# Design review of a nanobody against FadM

The target was the acyl-CoA thioesterase FadM from Aquamicrobium.

Target sequence: MTWEMQTALRFRDFDYLGHMTATSYLAFVEEARVAWLSQATNGEPPAYVVATQTLDFHREILPADGPIRIMIDAQLISPRKVSVSEKLVGVDGHLHASSSAILVGWDTAGRCPRPFTEAEKLLFCDVADGDRSVTEAGDDKGV

Starting nanobody: DVQLQASGGGSVQAGGSLRLSCVASQNISRFNIMGWYRQVPGSQRERVALIGDQGSSRAGSVEGRFTISRDNAKNSIYLQMNNLKPEDSAVYYCRAVGSSDYWGQGTQVTVSS

Folding the sequences together gives this model.
């Protein structure tokens, strides 16, 4: 499952030379991760930490490239760790940046790693033998 | 409780299009995730497309062909299915996930080669 969202570019995302800084790229990626993982919470902020982060710059982002699409693919690699790949794609379809990271599920109260929930795993790619977590349910036409 | 009513299935030739609709009996803004699943007889249901407040997901097998959308005013989600293939033939189910998990009835999609 590839998740995507669209976001507008803001004046403050660019430096005085009209260039987007590495910090701004990471801010977009982080905002997308929060939006993506918030689908698995009940109004609480998503709880994770970043163990590793790589960011590759392919093409300069300019204001005219917006709105940008941020695409996320994620694969569970252990009960507590997910591998994420992100792409930043301009309005014209060009790949501007790519990102990869290892995210670790976080227990905010205990301040320690935790397993990802079943709700969070709905957001991740299927295992090699397909998605077997979907429960069969009968039809219900409440009339 | 929440009722989900799916419609829009039917028979179509390969390369054709269909649009599925799922109408909820309550305000859909209360669900974290809604989406479409499909099932072929003898197999388990598979995820087709999901939609939340800020983004959407699609299975790789339908990338570029299917588009999920939502209309909060009509308490509905939709699946626009373009360039249909015989492999897309299945019963399609809508799902709403929040504090509880709700399924609609299926709608049959049949694609002839």
């Amino acid at each position: 499952m590839t998740w995507e969202m669209q976001t507008a570019l803001r004046f403050r995302d660019f430096d005085y030379l009209g260039h987007m800084t590495a910090t701004s790229y990471l801010a977009f990626v982080e905002e997308a991760r929060v939006a993506w993982l918030s689908q698995a919470t009940n109004g609480e902020p998503p709880a994770y930490v970043v163990a590793t982060q790589t960011l590759d710059f392919h093409r300069e982002i300019l204001p005219a490239d917006g709105p940008i699409r941020i695409m996320i693919d994620a694969q569970l690699i252990s009960p507590r760790k997910v591998s994420v790949s992100e792409k930043l794609v301009g309005v014209d379809g060009h790949l501007h940046a790519s990102s990869s990271a290892i995210l670790v599920g976080w227990d905010t109260a205990g301040r320690c790693p935790r397993p990802f929930t079943e709700a969070e795993k709905l957001l991740f790619c299927d295992v090699a033998d397909g998605d077997r977590s979907v429960t069969e349910a009968g039809d219900d036409k409440g009339v | 409780d929440v009722q989900l009513q799916a419609s829009g299935g039917g028979s179509v030739q390969a390369g054709g299009s269909l649009r599925l609709s799922c109408v909820a009996s309550q305000n859909i803004s209360r669900f974290n995730i809604m989406g479409w699943y499909r099932q072929v007889p003898g197999s388990q249901r598979e995820r087709v497309a999901l939609i939340g407040d800020q983004g959407s997901s699609r299975a790789g097998s339908v990338e570029g062909r299917f588009t999920i959308s939502r209309d909060n005013a009509k308490n509905s989600i939709y699946l626009q299915m373009n360039n249909l293939k015989p492999e897309d033939s299945a019963v399609y189910y809508c799902r709403a996930v929040g504090s509880s998990d709700y399924w609609g009835q299926g709608t049959q999609v049949t694609v002839s080669s």

The site comprised the target's N-terminal stretch (M1 to M5), a helix bearing A35, W36 and Q39, and the segment from K121 to D126. The nanobody's CDR2 paired with the N-terminal strand through backbone hydrogen bonds, and its CDR1 met target Q39 and T41. Framework R47 formed a salt bridge with target D126.

All mutations were in the nanobody, numbered sequentially rather than by an antibody scheme. The structures and binding effects are computed estimates that experiments would have to confirm.

## 1. S57L

In the starting design, S57 of CDR2 rested against target M1. The S57L mutant was predicted to bind tighter and became the current lead.

Leucine reached target M1, T2, W3 and L123, probably burying nonpolar surface that serine could not cover. The pose also shifted: binder D53 gained hydrogen bonds to target Q39, while binder L50 eased away from target M1.

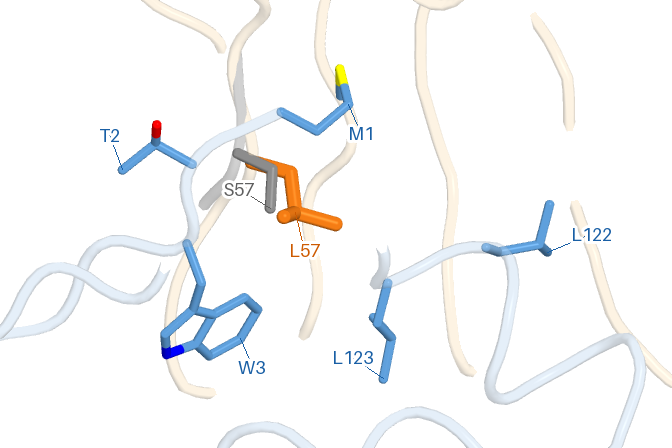
S57L is shown with the old side chain gray, the new one orange, and target M1, T2, W3, L122 and L123 blue. In every panel, a dashed line is a polar contact in that particular model; the description keeps to bonds found in a majority of the models.

## 2. L50N and L57M

Binder L50 grazed target M1 and L122, while L57 covered target M1, T2, W3 and L123. Applied to the current lead, L50N with L57M was predicted to be highly detrimental.

No reliable complex emerged. Polar asparagine may have suited these nonpolar surroundings poorly, but its effect could not be separated from methionine's.

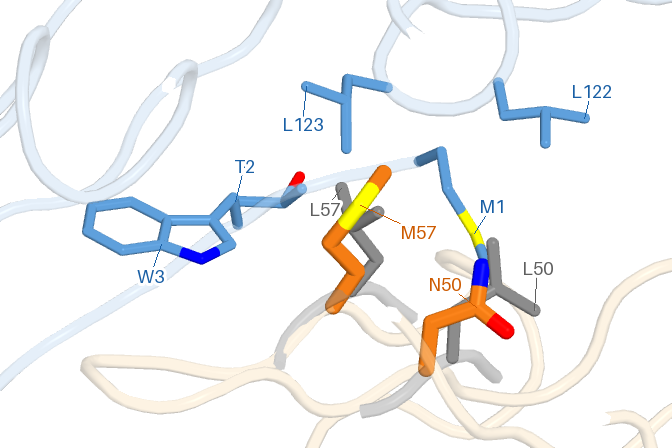
L50N and L57M are shown with target M1, W3, L122 and L123.

## 3. Q54E

Binder Q54 made only glancing contact with target W3, M5, A35 and Q39. In summary, Q54E was a large predicted setback.

The mutant could not be placed with confidence. Glutamate is close to glutamine in shape, so the likely cost was a negative charge beside largely nonpolar surface.

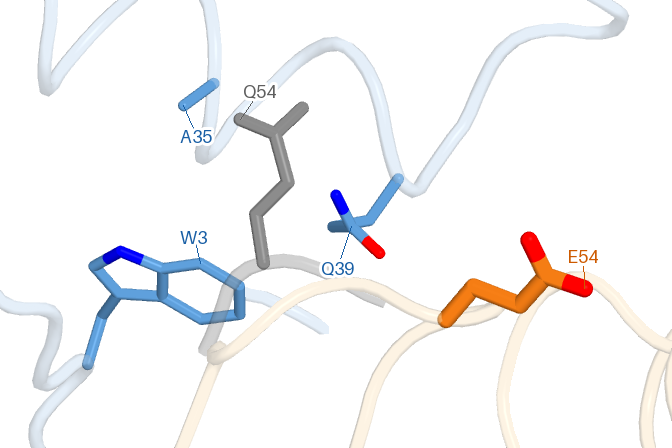
Q54E is overlaid on the earlier pose, beside target W3, A35 and Q39.

## 4. S56G

Binder S56 shared a backbone hydrogen bond with target E4. With S56G, the nanobody was expected to end up binding far worse.

Its position on the target became uncertain. Glycine can make the same backbone bond, but its flexibility may have made the strand pairing harder to hold.

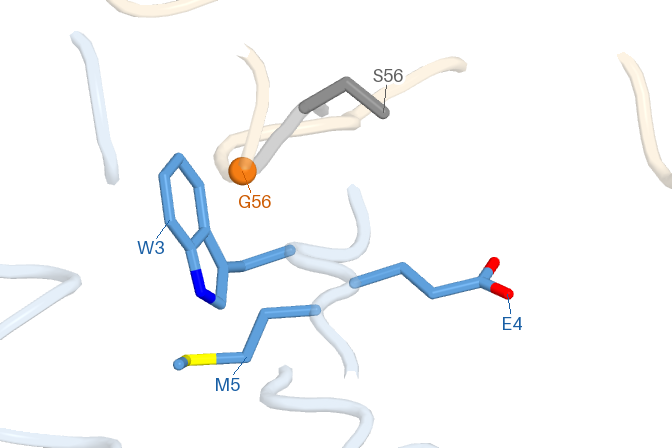
S56G is overlaid on the earlier pose, beside target W3, E4 and M5.

## 5. Q54I and G55I

Binder Q54 lay loosely by target W3, M5, A35 and Q39, and G55 skimmed target W3, E4 and M5. Against the current lead, the double isoleucine mutant was predicted to bind much more weakly.

Neither isoleucine packed closely. In the shifted pose, binder L50 gained target W3, but L57 left target L123 and D53 lost a hydrogen bond to target Q39. The branched pair may have displaced the loop without filling useful space.

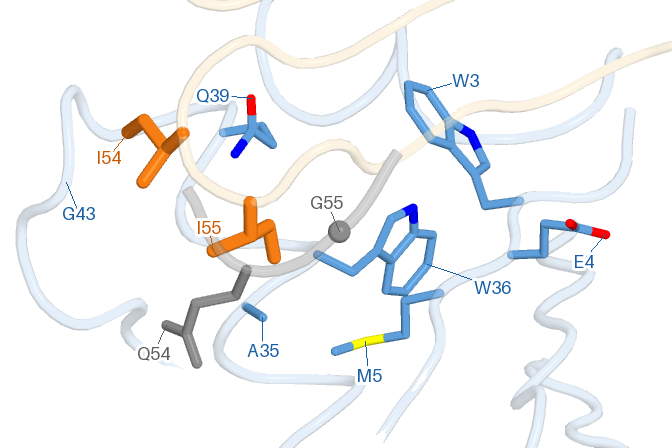
Q54I and G55I are shown with target W3, M5, A35, W36 and Q39.

## 6. G52R and R58W

Binder G52 just brushed target Q39. R58 made a backbone hydrogen bond with target T2 and a salt bridge with target E4. Together, G52R and R58W were predicted to be severely detrimental.

There was no trustworthy pose to inspect. Tryptophan could not supply the salt bridge, and arginine may have crowded position 52, so either could have been responsible.

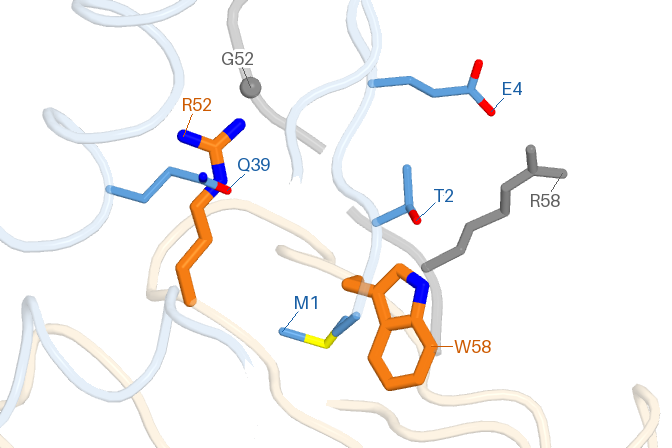
G52R and R58W are shown with target M1, T2, E4 and Q39.

## 7. G52N

This mutation changed only the glycine near target Q39. The computed verdict on G52N was a major setback.

The complex was again poorly defined. Since even a modest side chain was costly, position 52 probably needed glycine's small size or backbone freedom.

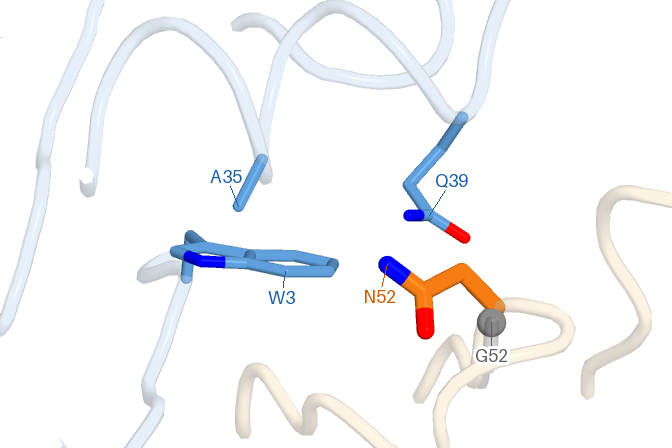
G52N is overlaid on the earlier pose, beside target W3, A35 and Q39.

## 8. L57F and R58S

Binder L57 lay against target M1, T2, W3 and L123, while R58 held target T2 and E4. With L57F and R58S, the nanobody ended up with far worse predicted binding.

No convincing pose was found. Serine removed the charge facing target E4, and the rigid phenyl ring may have fitted badly, though neither mutation was tested alone.

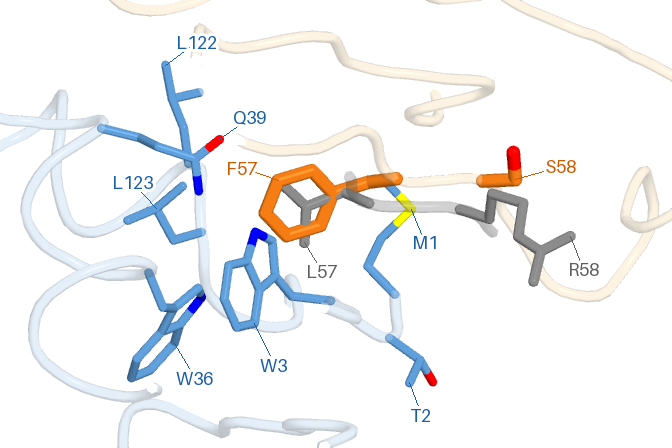
L57F and R58S are shown with target M1, T2, W3 and L123.

## 9. S56F

Binder S56 engaged target E4 through its backbone. Compared with the current lead, the S56F mutant was predicted to bind tighter, and it took over, carrying both S57L and S56F.

Phenylalanine kept the backbone bond and added packing against target E4. The ring plausibly covered the glutamate's nonpolar stem, and its preference for extended backbones may have steadied the pairing in a way glycine could not.

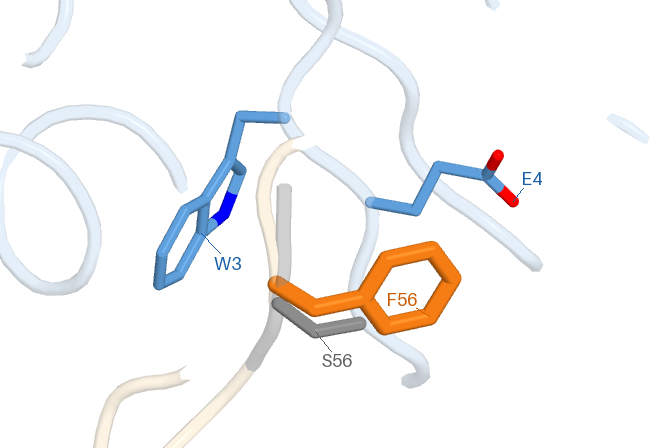
S56F is shown with target W3 and E4.

## 10. G55M

Binder G55 had only faint contact with target W3, E4 and M5. Applied to the new lead, G55M was predicted to be strongly detrimental.

Methionine nestled against target W3, E4, M5, A35, W36 and I72, but the pose moved. Despite some gains elsewhere, binder D53 lost its hydrogen bonds to target Q39, and L57 lost target L123. Filling this space apparently compromised the surrounding fit.

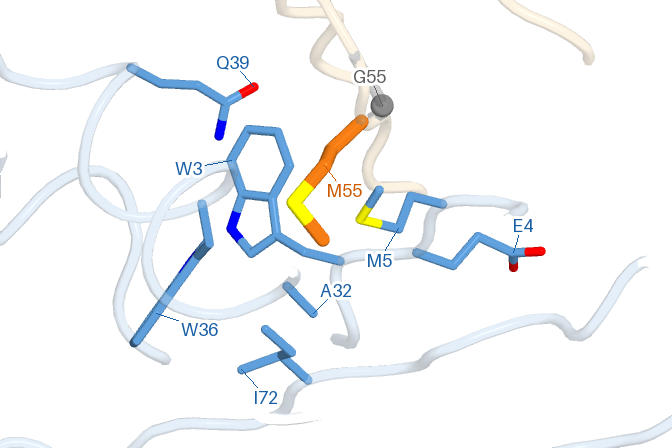
G55M is shown with target W3, E4, M5, W36 and I72.

## 11. L50F and R58G

Binder L50 sat at the fringe of target M1 and L122, and R58 bonded to target T2 and E4. Overall, L50F with R58G was a large predicted setback.

The mutant had no dependable placement. Glycine removed the salt-bridging side chain and may have loosened the strand, although crowding by phenylalanine was also possible.

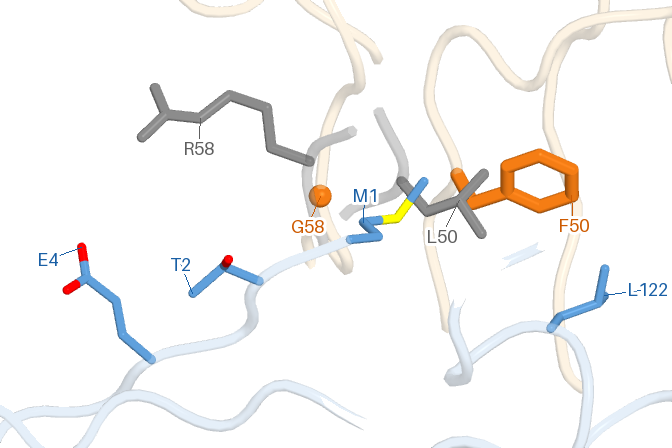
L50F and R58G are shown with target M1, T2, E4 and L122.

## 12. G55L and L57V

Binder G55 skirted target W3, E4 and M5, while L57 spanned target M1, T2, W3 and L123. As for G55L with L57V, the nanobody was modelled as binding far worse.

L55 packed against both the target's strand and its helix, while V57 fell short of target L123. The shifted pose cost the bonds from binder D53 to target Q39 and from binder R47 to the target F124 backbone. These two side chains may have been hard to seat together.

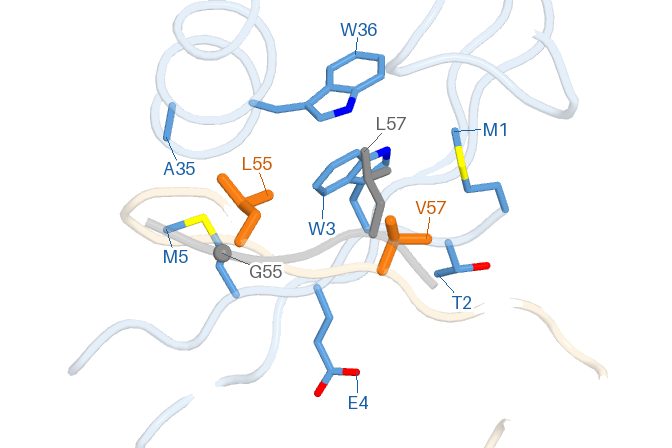
G55L and L57V are shown with target M1, W3, M5, A35 and W36.

## 13. I33Y and L57R

I33 in CDR1 touched target Q39 and L123, and binder L57 met target M1, T2, W3 and L123. The combination of I33Y and L57R was predicted to be very harmful to binding.

The pose could not be established. Arginine probably brought charge into a nonpolar patch, but the bulkier tyrosine could also have contributed.

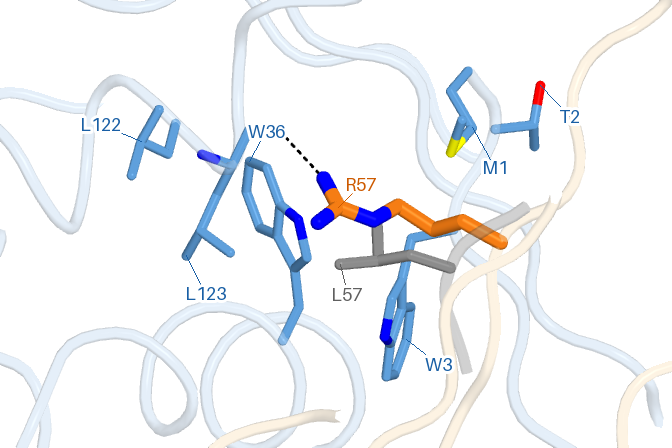
L57R is shown with target M1, W3, W36, L122 and L123.

## 14. R58K and R95Y

Binder R58 paired with target T2 and E4, whereas R95 in CDR3 scarcely reached target L122. Taken together, R58K and R95Y were a predicted setback.

The pose shifted, and K58 kept the backbone bond to target T2 but lacked the salt bridge. Y95 remained peripheral. Lysine's shorter reach was a plausible cause, although the mutations were not separated.

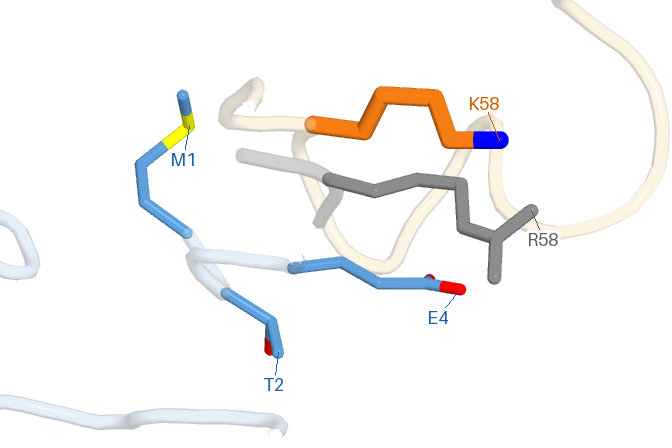
R58K is shown with target M1, T2 and E4.

## 15. G55M and L57G

Binder G55 lightly touched target W3, E4 and M5, and L57 pressed against target M1, T2, W3 and L123. Versus the current lead, the mutant with G55M and L57G was predicted to bind tighter, and it became the lead.

M55 packed against target W3, E4, M5, A35, W36 and I72, while G57 made little contact. The pose shifted, and binder L50 settled onto target M1, W3 and L122.

This mutant differed from mutant 10 only at position 57, so removing the leucine side chain probably let the nanobody seat around M55. Both mutants lost the bonds from binder D53 to target Q39, so that loss alone did not explain the earlier result.

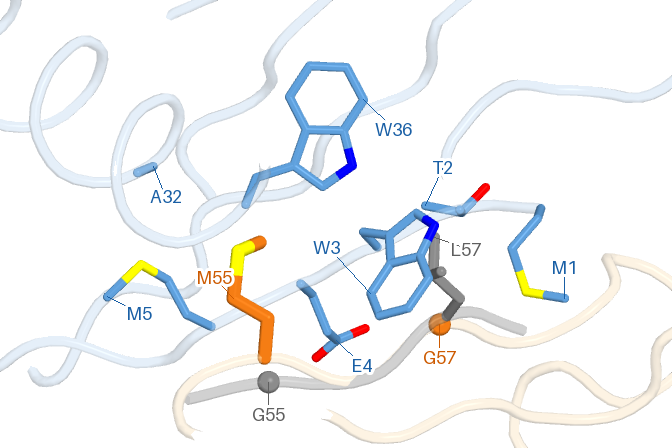
G55M and L57G are shown with target M1, W3, E4, M5 and W36.

## The final design and what the target favored

Mutant 15 was the best design, with a confidently modelled interface and far better predicted binding than the start. Its net mutations were G55M, S56F and S57G.

Final nanobody: DVQLQASGGGSVQAGGSLRLSCVASQNISRFNIMGWYRQVPGSQRERVALIGDQMFGRAGSVEGRFTISRDNAKNSIYLQMNNLKPEDSAVYYCRAVGSSDYWGQGTQVTVSS

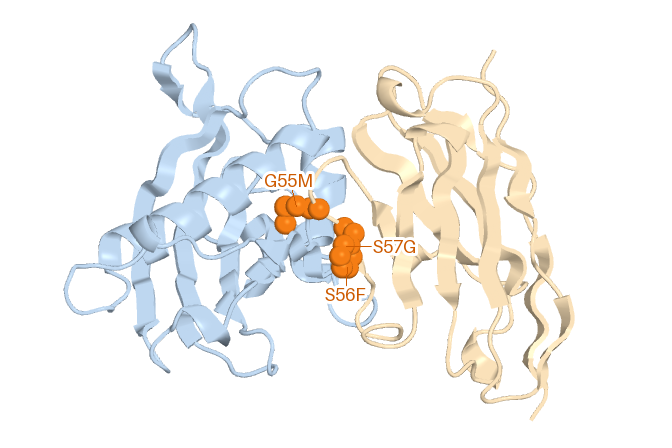
The final complex shows the target in pale blue and the nanobody in pale orange, with side chains changed from the start as orange spheres.

The predictions favored a CDR2 paired with the target's N-terminal strand through the backbones of positions 56 and 58, with phenylalanine at 56 packing against target E4 and arginine at 58 meeting its charge. Binder R47 anchored target D126 and the nearby backbone, N32 bonded to target T41, and I33 covered target Q39 and L122, though none of those three was varied alone.

They also favored nonpolar packing around target W3, supplied either by binder L57 beside G55 or, better, by M55 beside G57 with support from L50. Positions 55 and 57 were best treated as a pair, since every mutant with sizeable side chains at both fared far worse.

The predictions argued against replacing binder G52, placing a negative charge at 54 or putting glycine at 56. Replacing binder L50 or R58 also looked risky, although that evidence came only from double mutants.